Substitutions in a nanobody against a Planosporangium anti-sigma factor antagonist

The target is the anti-sigma factor antagonist from Planosporangium: MQVVVVPTGADSVQLAVIGEVDCITSPRLKARLWWALAEFDPRELVVDLSGVSFLDSTGRGALLYGWRIAQRHNCQLTVADPQPRVLAMLRIAGVAAHLGLDAAHS

The starting nanobody, numbered sequentially rather than by an antibody scheme: QVQLQESGGGLVQAGGSLRLSCAASAADFGDLILGWYRQAPGKERAAAAAAFPDGDTLAADSVKGRFTISRDNAKNTVYLQMNSLKPEDTAVYYCAAVTMDPDGGEYWGQGTQVTVSS

Predicted structure:
Amino acid sequence: MQVVVVPTGADSVQLAVIGEVDCITSPRLKARLWWALAEFDPRELVVDLSGVSFLDSTGRGALLYGWRIAQRHNCQLTVADPQPRVLAMLRIAGVAAHLGLDAAHS
Amino acid sequence: QVQLQESGGGLVQAGGSLRLSCAASAADFGDLILGWYRQAPGKERAAAAAAFPDGDTLAADSVKGRFTISRDNAKNTVYLQMNSLKPEDTAVYYCAAVTMDPDGGEYWGQGTQVTVSS
Repeated sequence: MQVVVVPTGADSVQLAVIGEVDCITSPRLKARLWWALAEFDPRELVVDLSGVSFLDSTGRGALLYGWRIAQRHNCQLTVADPQPRVLAMLRIAGVAAHLGLDAAHS
Repeated sequence: QVQLQESGGGLVQAGGSLRLSCAASAADFGDLILGWYRQAPGKERAAAAAAFPDGDTLAADSVKGRFTISRDNAKNTVYLQMNSLKPEDTAVYYCAAVTMDPDGGEYWGQGTQVTVSS
């Protein structure tokens, strides 16, 4: 699993995830979400999941972890471009609304 | 439930080196994300470096190549080695610990002053 973090505006950051997010890799995703918030202190953090082929419940937990940390820092964390299987996983637990996925683009 | 105490700050000339230490009282030290933050006069607190439970580390671009974070889990201690110091590095340096638990907290030390003279 690879993570790429790119500032995209004065107060915005994109964090791209590439590969599989599971119990082995989810701790690194948590750490990278935390660091993106700590280093850039953004008002918006977009987690790009277009490169994620598999995400399980621990990956969902890592995204929620990032969302909670973002809330504490007055940052809106949203998820972009999840593949269909990943989107279904995020919707099953009712977490899609927190991550900005409850609309057609979400 | 995590208490952090920084040490090792002081006055140093530009080009010099300094090593900060942060002792932690934590049952699960090895599971924490550990970080060093700094706050320069008139600026907001900014992250300088972080050490993760899996042994990976990250540093801000402004200190990359000059600052190295390390952790000693046997001693419950995190270090920041600062080389090639510049006057712009003058700040209060804070140790931080963050849990990997989504309901967990963030913990901060009281800070240690680093002053780099030209």

All structures here are computed models, and the binding outcomes drawn from them are predictions, not measurements.

Variant 1. The binder substitutions Ala50→Ser and Leu58→Thr both fall in CDR2. Ala50 rests against the target's Trp34 and Trp35, and Leu58 against its Arg32 and Trp35. With this pair, the modeled complex seems much more loosely bound, so the starting design remains the baseline. No reliable binding arrangement emerges. Hydroxyl groups may be costly to bury against the tryptophans, though either substitution could be responsible.

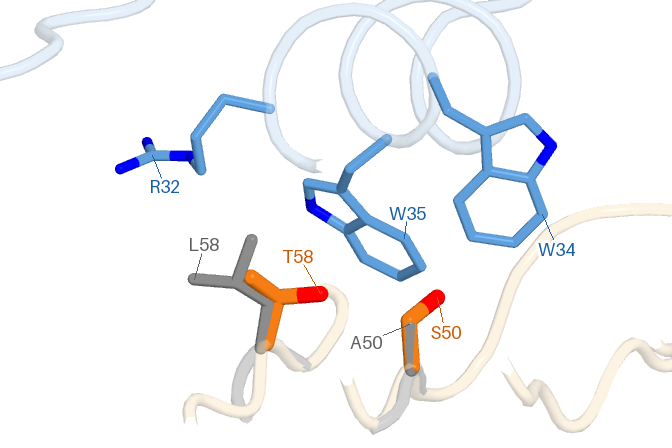
Ala50→Ser and Leu58→Thr are overlaid on the earlier pose near target Arg32, Trp34 and Trp35, with old side chains gray, new ones orange and target residues blue. These views use one predicted model apiece and draw its polar contacts as dashes; some don't hold up in repeat predictions, and the text doesn't count them.

Variant 2. Glu106→Tyr replaces a CDR3 residue that hydrogen bonds to target His73. This mutant looks like an improvement in the prediction and becomes the baseline. Tyr106 lies against target Trp34 and hydrogen bonds to it. Tyrosine probably suits the site because it offers the indole both a ring surface and a polar partner.

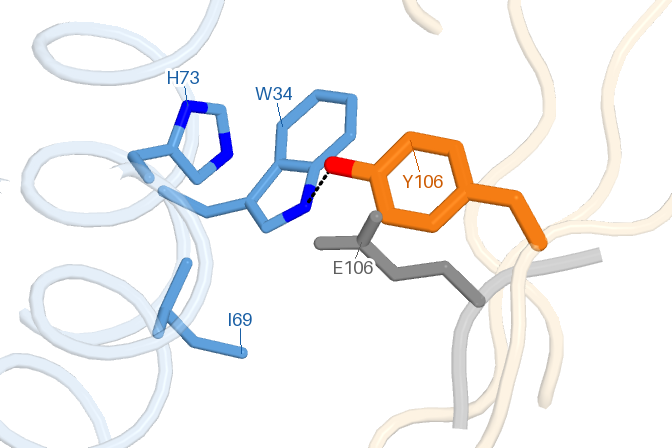
Glu106→Tyr is shown with target Trp34, Ile69 and His73.

Variant 3. Asp103→Trp and Tyr106→Arg come together in CDR3, where Asp103 forms a salt bridge with target Arg68 and Tyr106 engages target Trp34. Predicted affinity stands far below that of the baseline, and neither is kept. The binder cannot be placed with confidence. Removing an acid and adding a base plausibly works against binding near the target's Arg68 and Arg72.

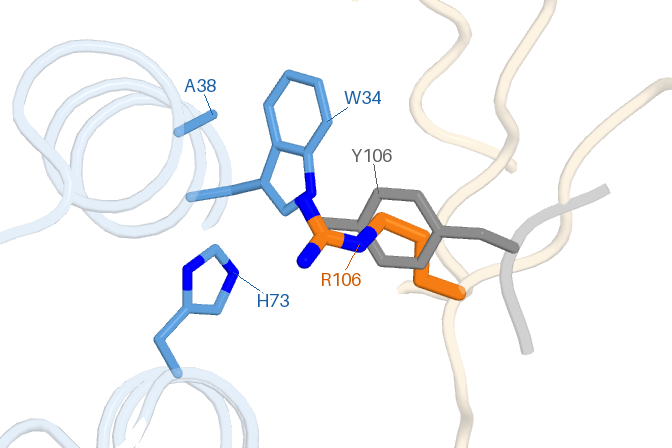
Tyr106→Arg is shown with target Trp34, Ala38 and His73.

Variant 4. Tyr106→His alone changes the binder ring that touches and hydrogen bonds to target Trp34. With histidine, the modeled complex seems far more loosely bound, so tyrosine stays. The new contacts are too uncertain to read. Histidine is also aromatic and polar, but it may be too short to reproduce the bond that tyrosine makes.

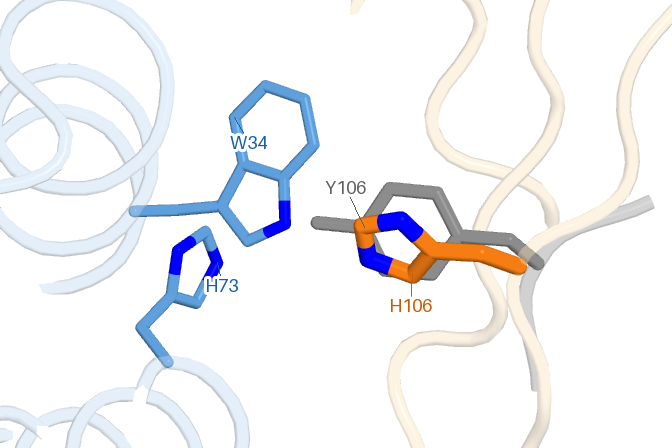
Tyr106→His is shown with target Trp34 and His73.

Variant 5. Tyr106→Pro replaces the same partner of target Trp34. Frankly, this mutant looks like a large step backward in predicted binding, and it is dropped. The model settles on no dependable pose. Proline has neither an aromatic ring nor a hydroxyl, and its constrained backbone may also distort the end of CDR3.

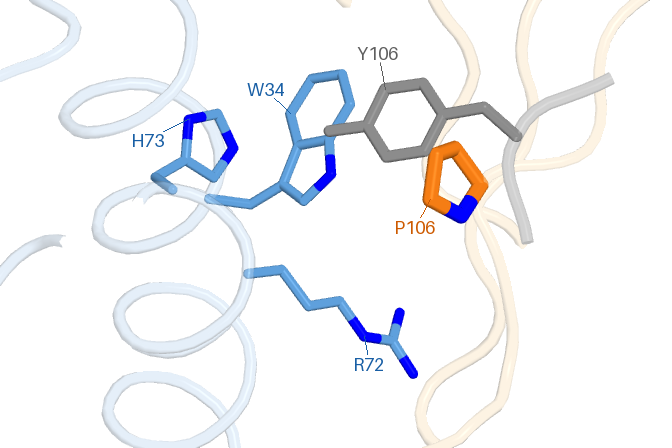
Tyr106→Pro is shown with target Trp34, Arg72 and His73.

Variant 6. Leu58→Arg alters the CDR2 contact with target Arg32 and Trp35, while Tyr106→Leu alters the CDR3 contact with target Trp34. Computed affinity falls below that of the baseline, which is retained. The binding geometry is uncertain, but Arg58 could be repelled by the target's Arg32, and a leucine side chain cannot hydrogen bond.

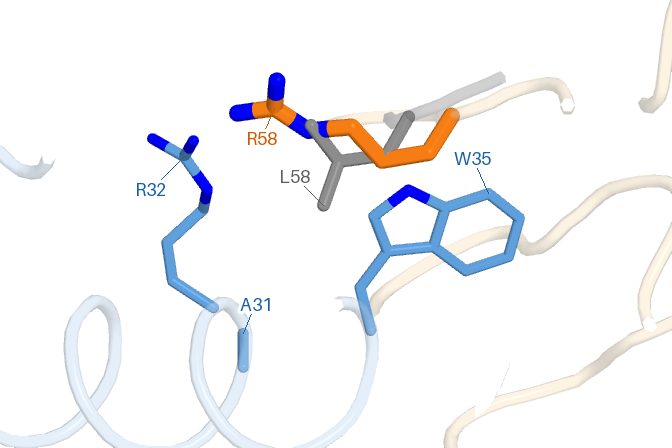
Leu58→Arg is shown with target Ala31, Arg32 and Trp35.

Variant 7. Ile33→Asp in CDR1 is paired with Gly104→Tyr in CDR3. Ile33 sits against target Trp34, and Gly104 has a backbone hydrogen bond with target Arg72. With both changes, the predicted complex seems much looser, and they are discarded. No trustworthy pose results. A charge buried against the tryptophan is one likely cost, and losing glycine's flexibility may be another.

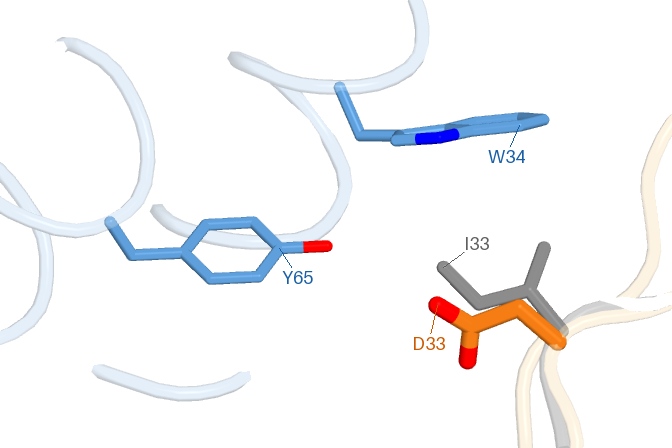
Ile33→Asp is overlaid on the earlier pose beside target Trp34 and Tyr65.

Variant 8. Pro102→Glu and Asp103→Tyr change adjacent CDR3 residues. Pro102 touches target Tyr65 and Arg68 and has a backbone hydrogen bond with Arg72, while the binder's Asp103 pairs with target Arg68. This mutant looks like a large predicted improvement and becomes the baseline. Backbone hydrogen bonds now join Glu102 to target Arg68 and Tyr103 to target Arg72. The binder's Met100 gains a backbone bond to target Lys30 and contact with Ala31, while packing is lost between Leu58 and target Arg32 and between Tyr106 and target Trp34. The loop seems to settle into a better backbone fit, though neither substitution can be credited alone.

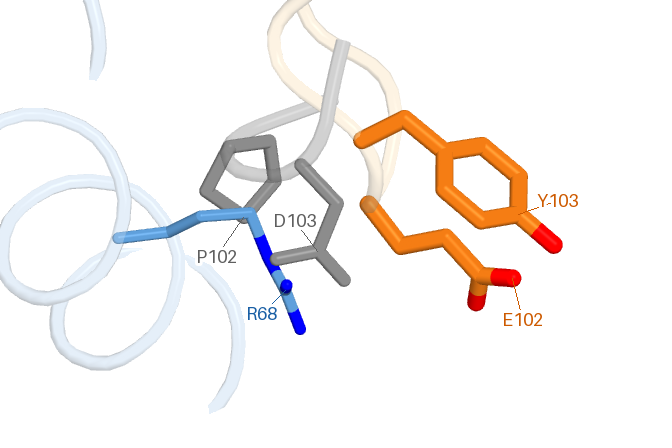
Pro102→Glu and Asp103→Tyr are shown near target Arg68, with the old binder overlaid on the new pose.

Variant 9. Met100→Leu replaces a CDR3 residue that lies against target Lys30 and Ala31 and has a backbone hydrogen bond with the lysine. Predicted affinity stands below that of the baseline, so methionine stays. Leu100 keeps both interactions with Lys30 but touches target Tyr65 instead of Ala31. The branched side chain may fit this helix surface less readily, at least with the rest of the binder unchanged.

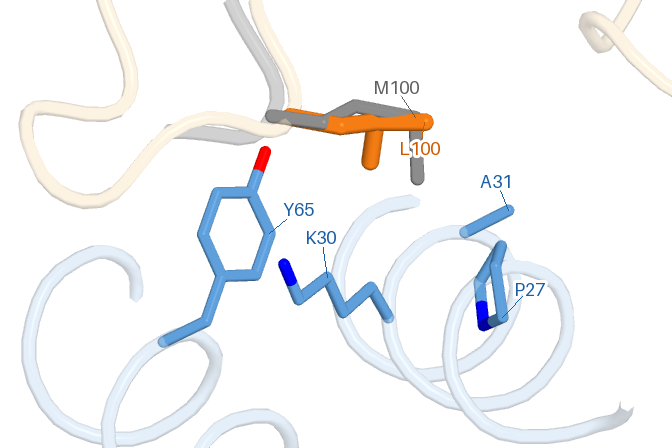
Met100→Leu is shown with target Pro27, Lys30, Ala31 and Tyr65.

Variant 10. Leu58→Ala, at the contact with target Trp35, accompanies Met100→Leu, at the contact with target Lys30 and Ala31. With the two, the modeled complex seems about as tightly bound as the baseline, which stays. Ala58 still reaches Trp35, and Leu100 behaves as before. The binder's Ile33, Tyr37 and Phe52 gain contacts with target Ala31, Trp34 and Trp35, respectively. A smaller residue at 58 may let them settle closer, offsetting the cost of Leu100.

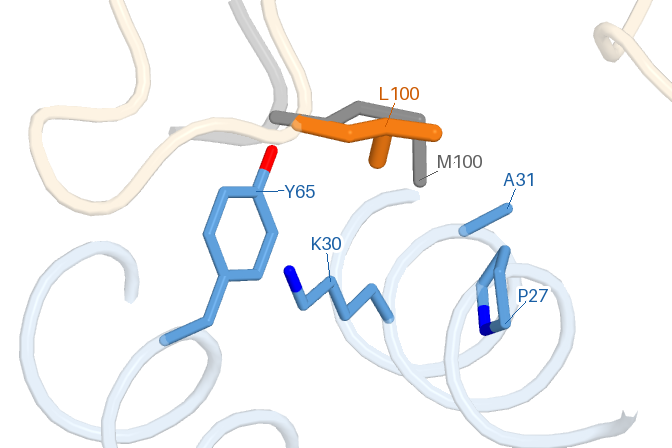
Met100→Leu appears among target Pro27, Lys30, Ala31 and Tyr65.

Variant 11. Asp56→Thr changes a CDR2 residue with no consistent target contact. The mutant looks like a step backward in the prediction and is set aside. Thr56 only grazes target Arg28, and the binder's Met100 loses touch with target Ala31. These small differences do not clearly explain the result, although a beta-branched residue might disturb the loop's shape.

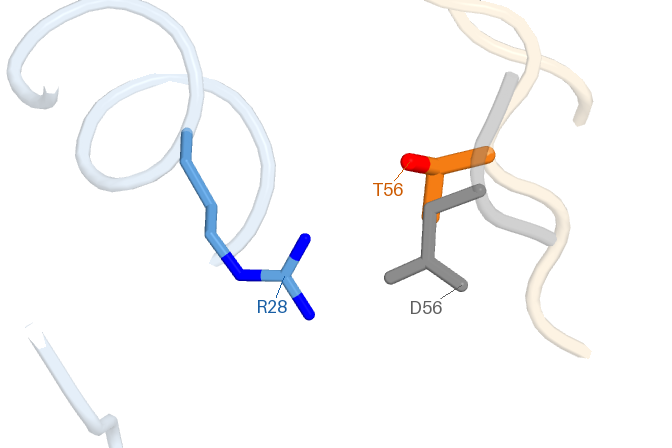
Asp56→Thr is shown with target Arg28.

Variant 12. Ala50→Lys and Tyr103→Asp are combined. Ala50 nestles against target Trp34 and Trp35, and Tyr103 has a backbone hydrogen bond with target Arg72. Expected affinity stands far below that of the baseline, and both are rejected. The binder finds no well-defined position. A long, charged lysine probably cannot fit where a methyl group meets the tryptophans, though the change at 103 may contribute.

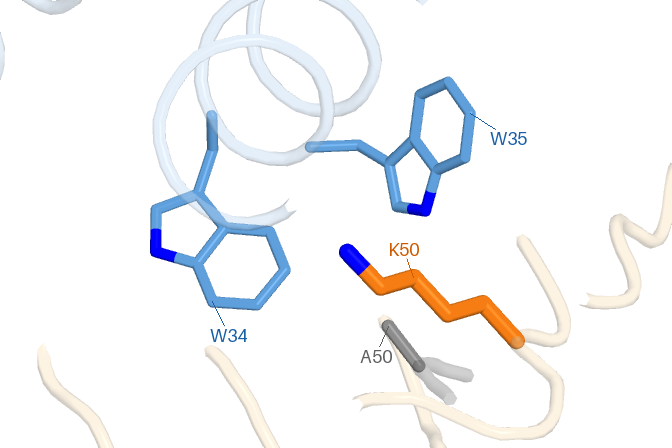
Ala50→Lys is shown with target Trp34 and Trp35.

Variant 13. Leu58→Gly removes a binder side chain that leans on target Trp35. With glycine, the computed complex seems about as tightly bound, and the baseline is unchanged. Gly58 hardly reaches the tryptophan, but the binder's Phe52 now packs against it. That compensation may be why the leucine is dispensable.

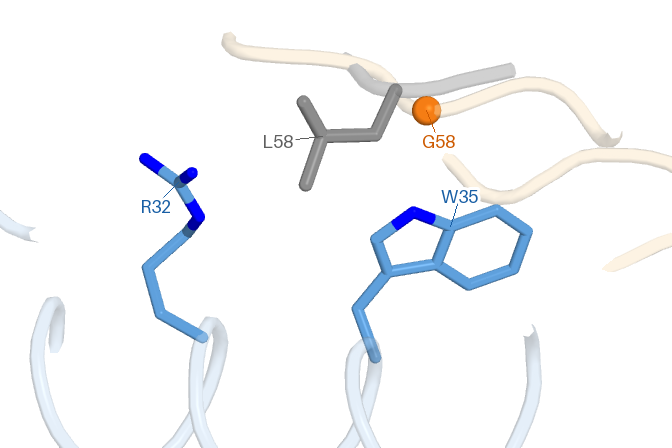
Leu58→Gly is shown with target Arg32 and Trp35.

Variant 14. Asp56→Gly removes the CDR2 acid that has no stable partner on the target. Honestly, this mutant looks like a wash in predicted binding, so aspartate stays. Gly56 just brushes target Arg28. Since glycine also lacks the charge, threonine's earlier penalty more likely reflects its shape than the missing acid.

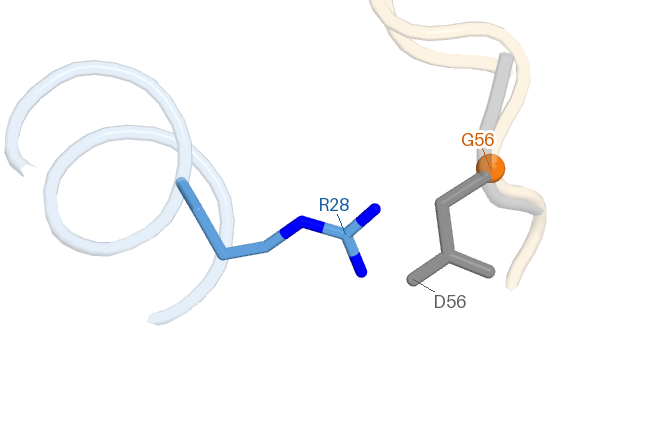
Asp56→Gly is shown with target Arg28.

Variant 15. Leu58→Ala shortens the residue on target Trp35, and Asp101→Glu lengthens a CDR3 residue that skims target Tyr65. Predicted affinity stands below that of the baseline, and neither is adopted. Both contacts persist, the binder's Phe52 gains target Trp35, and salt bridges link Asp56 to target Arg28 and Glu102 to target Arg68. These additions do not explain the decline. Because small residues are tolerated at 58, Glu101 is the likelier cause.

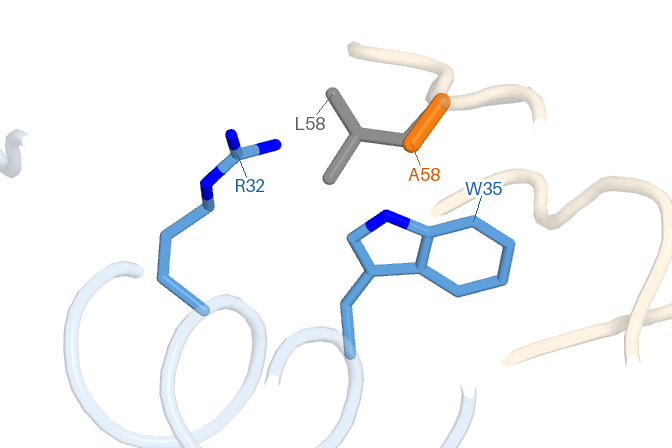
Leu58→Ala is shown with target Arg32 and Trp35.

Variant 16. Phe52→Asn and Asp56→Phe relocate an aromatic ring within CDR2. Phe52 covers target Ala31 and Trp34, whereas Asp56 has no lasting contact. With this exchange, the modeled complex seems far more loosely bound, and the baseline holds. Asn52 retains only Ala31, and Phe56 lies against target Arg28 and Arg32. The binder's Ile33, Tyr37 and Leu58 add contacts, while Met100 loses target Ala31. Packing gained elsewhere apparently cannot replace a ring on Trp34, though the substitutions are not tested separately.

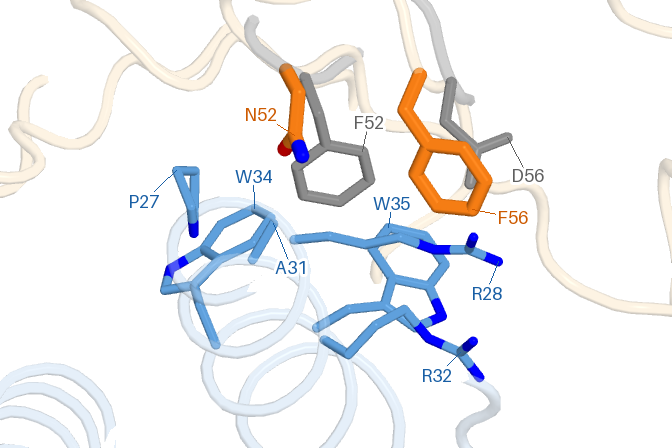
Phe52→Asn and Asp56→Phe are shown with target Pro27, Arg28, Ala31, Arg32, Trp34 and Trp35.

Variant 17. Leu58→Val comes with Tyr106→Trp. Leu58 touches target Trp35, and Tyr106 in this baseline hydrogen bonds to target Trp34 and His73 and rests against Arg72. The mutant looks like a large step backward in the prediction and is dropped. Val58 keeps Trp35, while Trp106 meets Trp34 without either hydrogen bond. The binder's Asp56 gains a salt bridge to target Arg28, and Met100 loses target Ala31. The missing hydrogen bonds are a plausible cause, but beta branching at 58, also present in variant 1, could matter too.

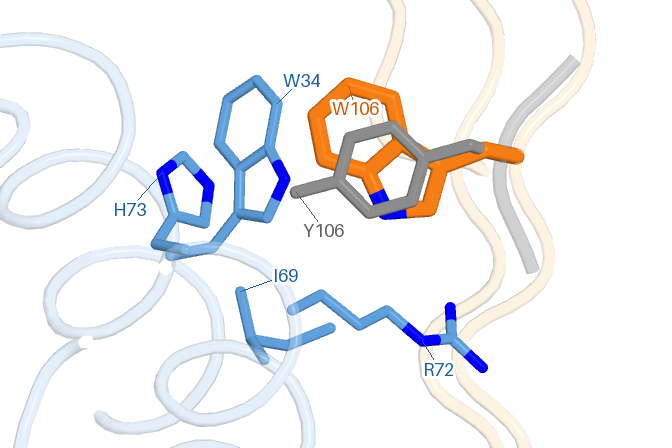
Tyr106→Trp is shown with target Trp34, Ile69, Arg72 and His73.

Variant 18. Leu58→Gln changes the contact with target Trp35, and Gly105→Thr changes a CDR3 residue that lightly touches target Arg72. Predicted affinity stands above that of the baseline, and both are carried forward. Gln58 still lies against Trp35, while Thr105 has no regular target partner, so the contacts do not explain the gain. Glutamine may suit a partly exposed site, or threonine may steady the loop.

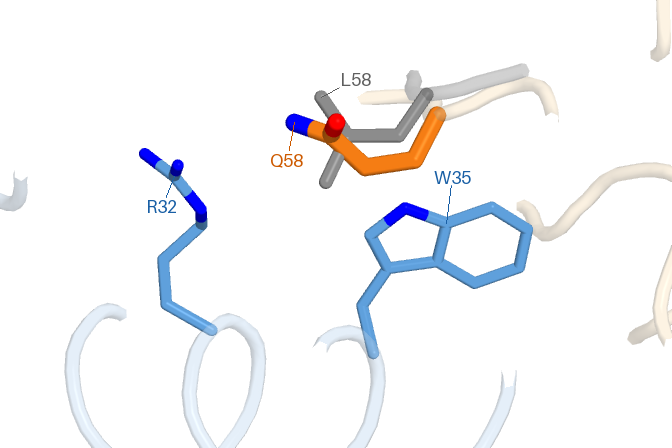
Leu58→Gln is shown with target Arg32 and Trp35.

Variant 19. Asp56→Glu is paired with Asp101→Tyr. In the new baseline, Asp56 rests against target Arg28 and forms a salt bridge with it, while Asp101 grazes target Tyr65. This mutant looks like a step backward in computed binding and is not kept. Glu56 holds Arg28 and adds a bridge to target Arg32, but Tyr101 finds no consistent partner. The binder's Met100 shifts from target Ala31 to Pro27, Tyr103 gains contact with target Arg68, and Glu102 loses its backbone bond to that arginine. A displaced CDR3 may outweigh the added salt bridge.

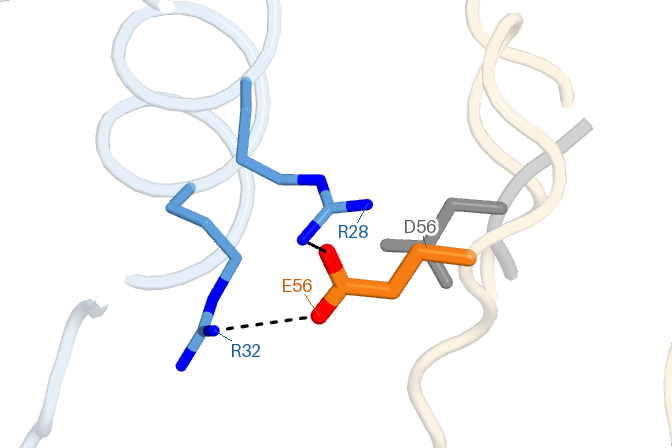
Asp56→Glu is shown with target Arg28 and Arg32.

The best design overall is variant 18, which carries Leu58→Gln, Pro102→Glu, Asp103→Tyr, Gly105→Thr and Glu106→Tyr. It is predicted to bind far better than the starting nanobody, and its interface is modeled with confidence.

Its sequence is: QVQLQESGGGLVQAGGSLRLSCAASAADFGDLILGWYRQAPGKERAAAAAAFPDGDTQAADSVKGRFTISRDNAKNTVYLQMNSLKPEDTAVYYCAAVTMDEYGTYYWGQGTQVTVSS

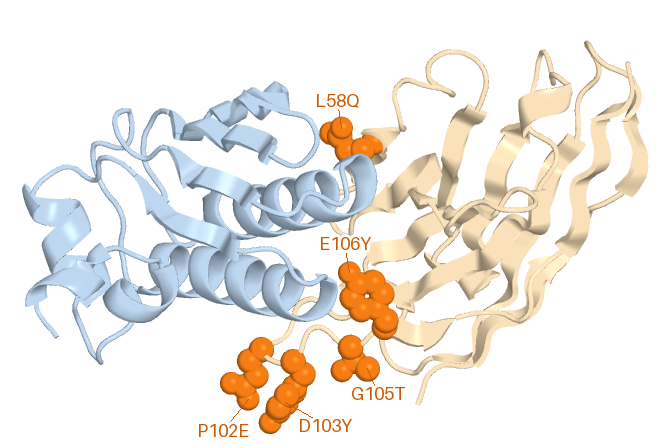
The whole final complex shows the target in pale blue and the binder in pale orange, with side chains that differ from the start as orange spheres.

The predictions favor a binder that surrounds the target's helical Trp34 and Trp35 with largely nonpolar side chains: aliphatic Ile33 and Val98, aromatic Tyr37 and Phe52, and small Ala47 and Ala50. At binder position 106 they favor tyrosine, whose hydrogen bond to Trp34 persists as its other contacts change. Position 58 is more forgiving, accepting glycine and, alongside Thr105, glutamine.

In CDR3, the models favor backbone hydrogen bonds linking Thr99, Met100, Glu102 and Tyr103 to the target's Tyr65, Lys30, Arg68 and Arg72, respectively. Glu102 and Tyr103 are supported as a pair, and methionine does better at 100 than leucine introduced alone. In CDR2, Asp54 and Asp56 pair with target Arg28, although the charge at 56 appears dispensable in an earlier baseline.

The predictions argue against replacing Tyr106 and against threonine at 56. With less certainty, because the evidence comes from paired substitutions, they also disfavor polar or charged residues at 33, 50 and 52, arginine or beta branching at 58, and larger residues at 101 and 104. Extra salt bridges do not ensure better predicted binding, and the models appear to care more about covering the tryptophans and preserving the fit of CDR3.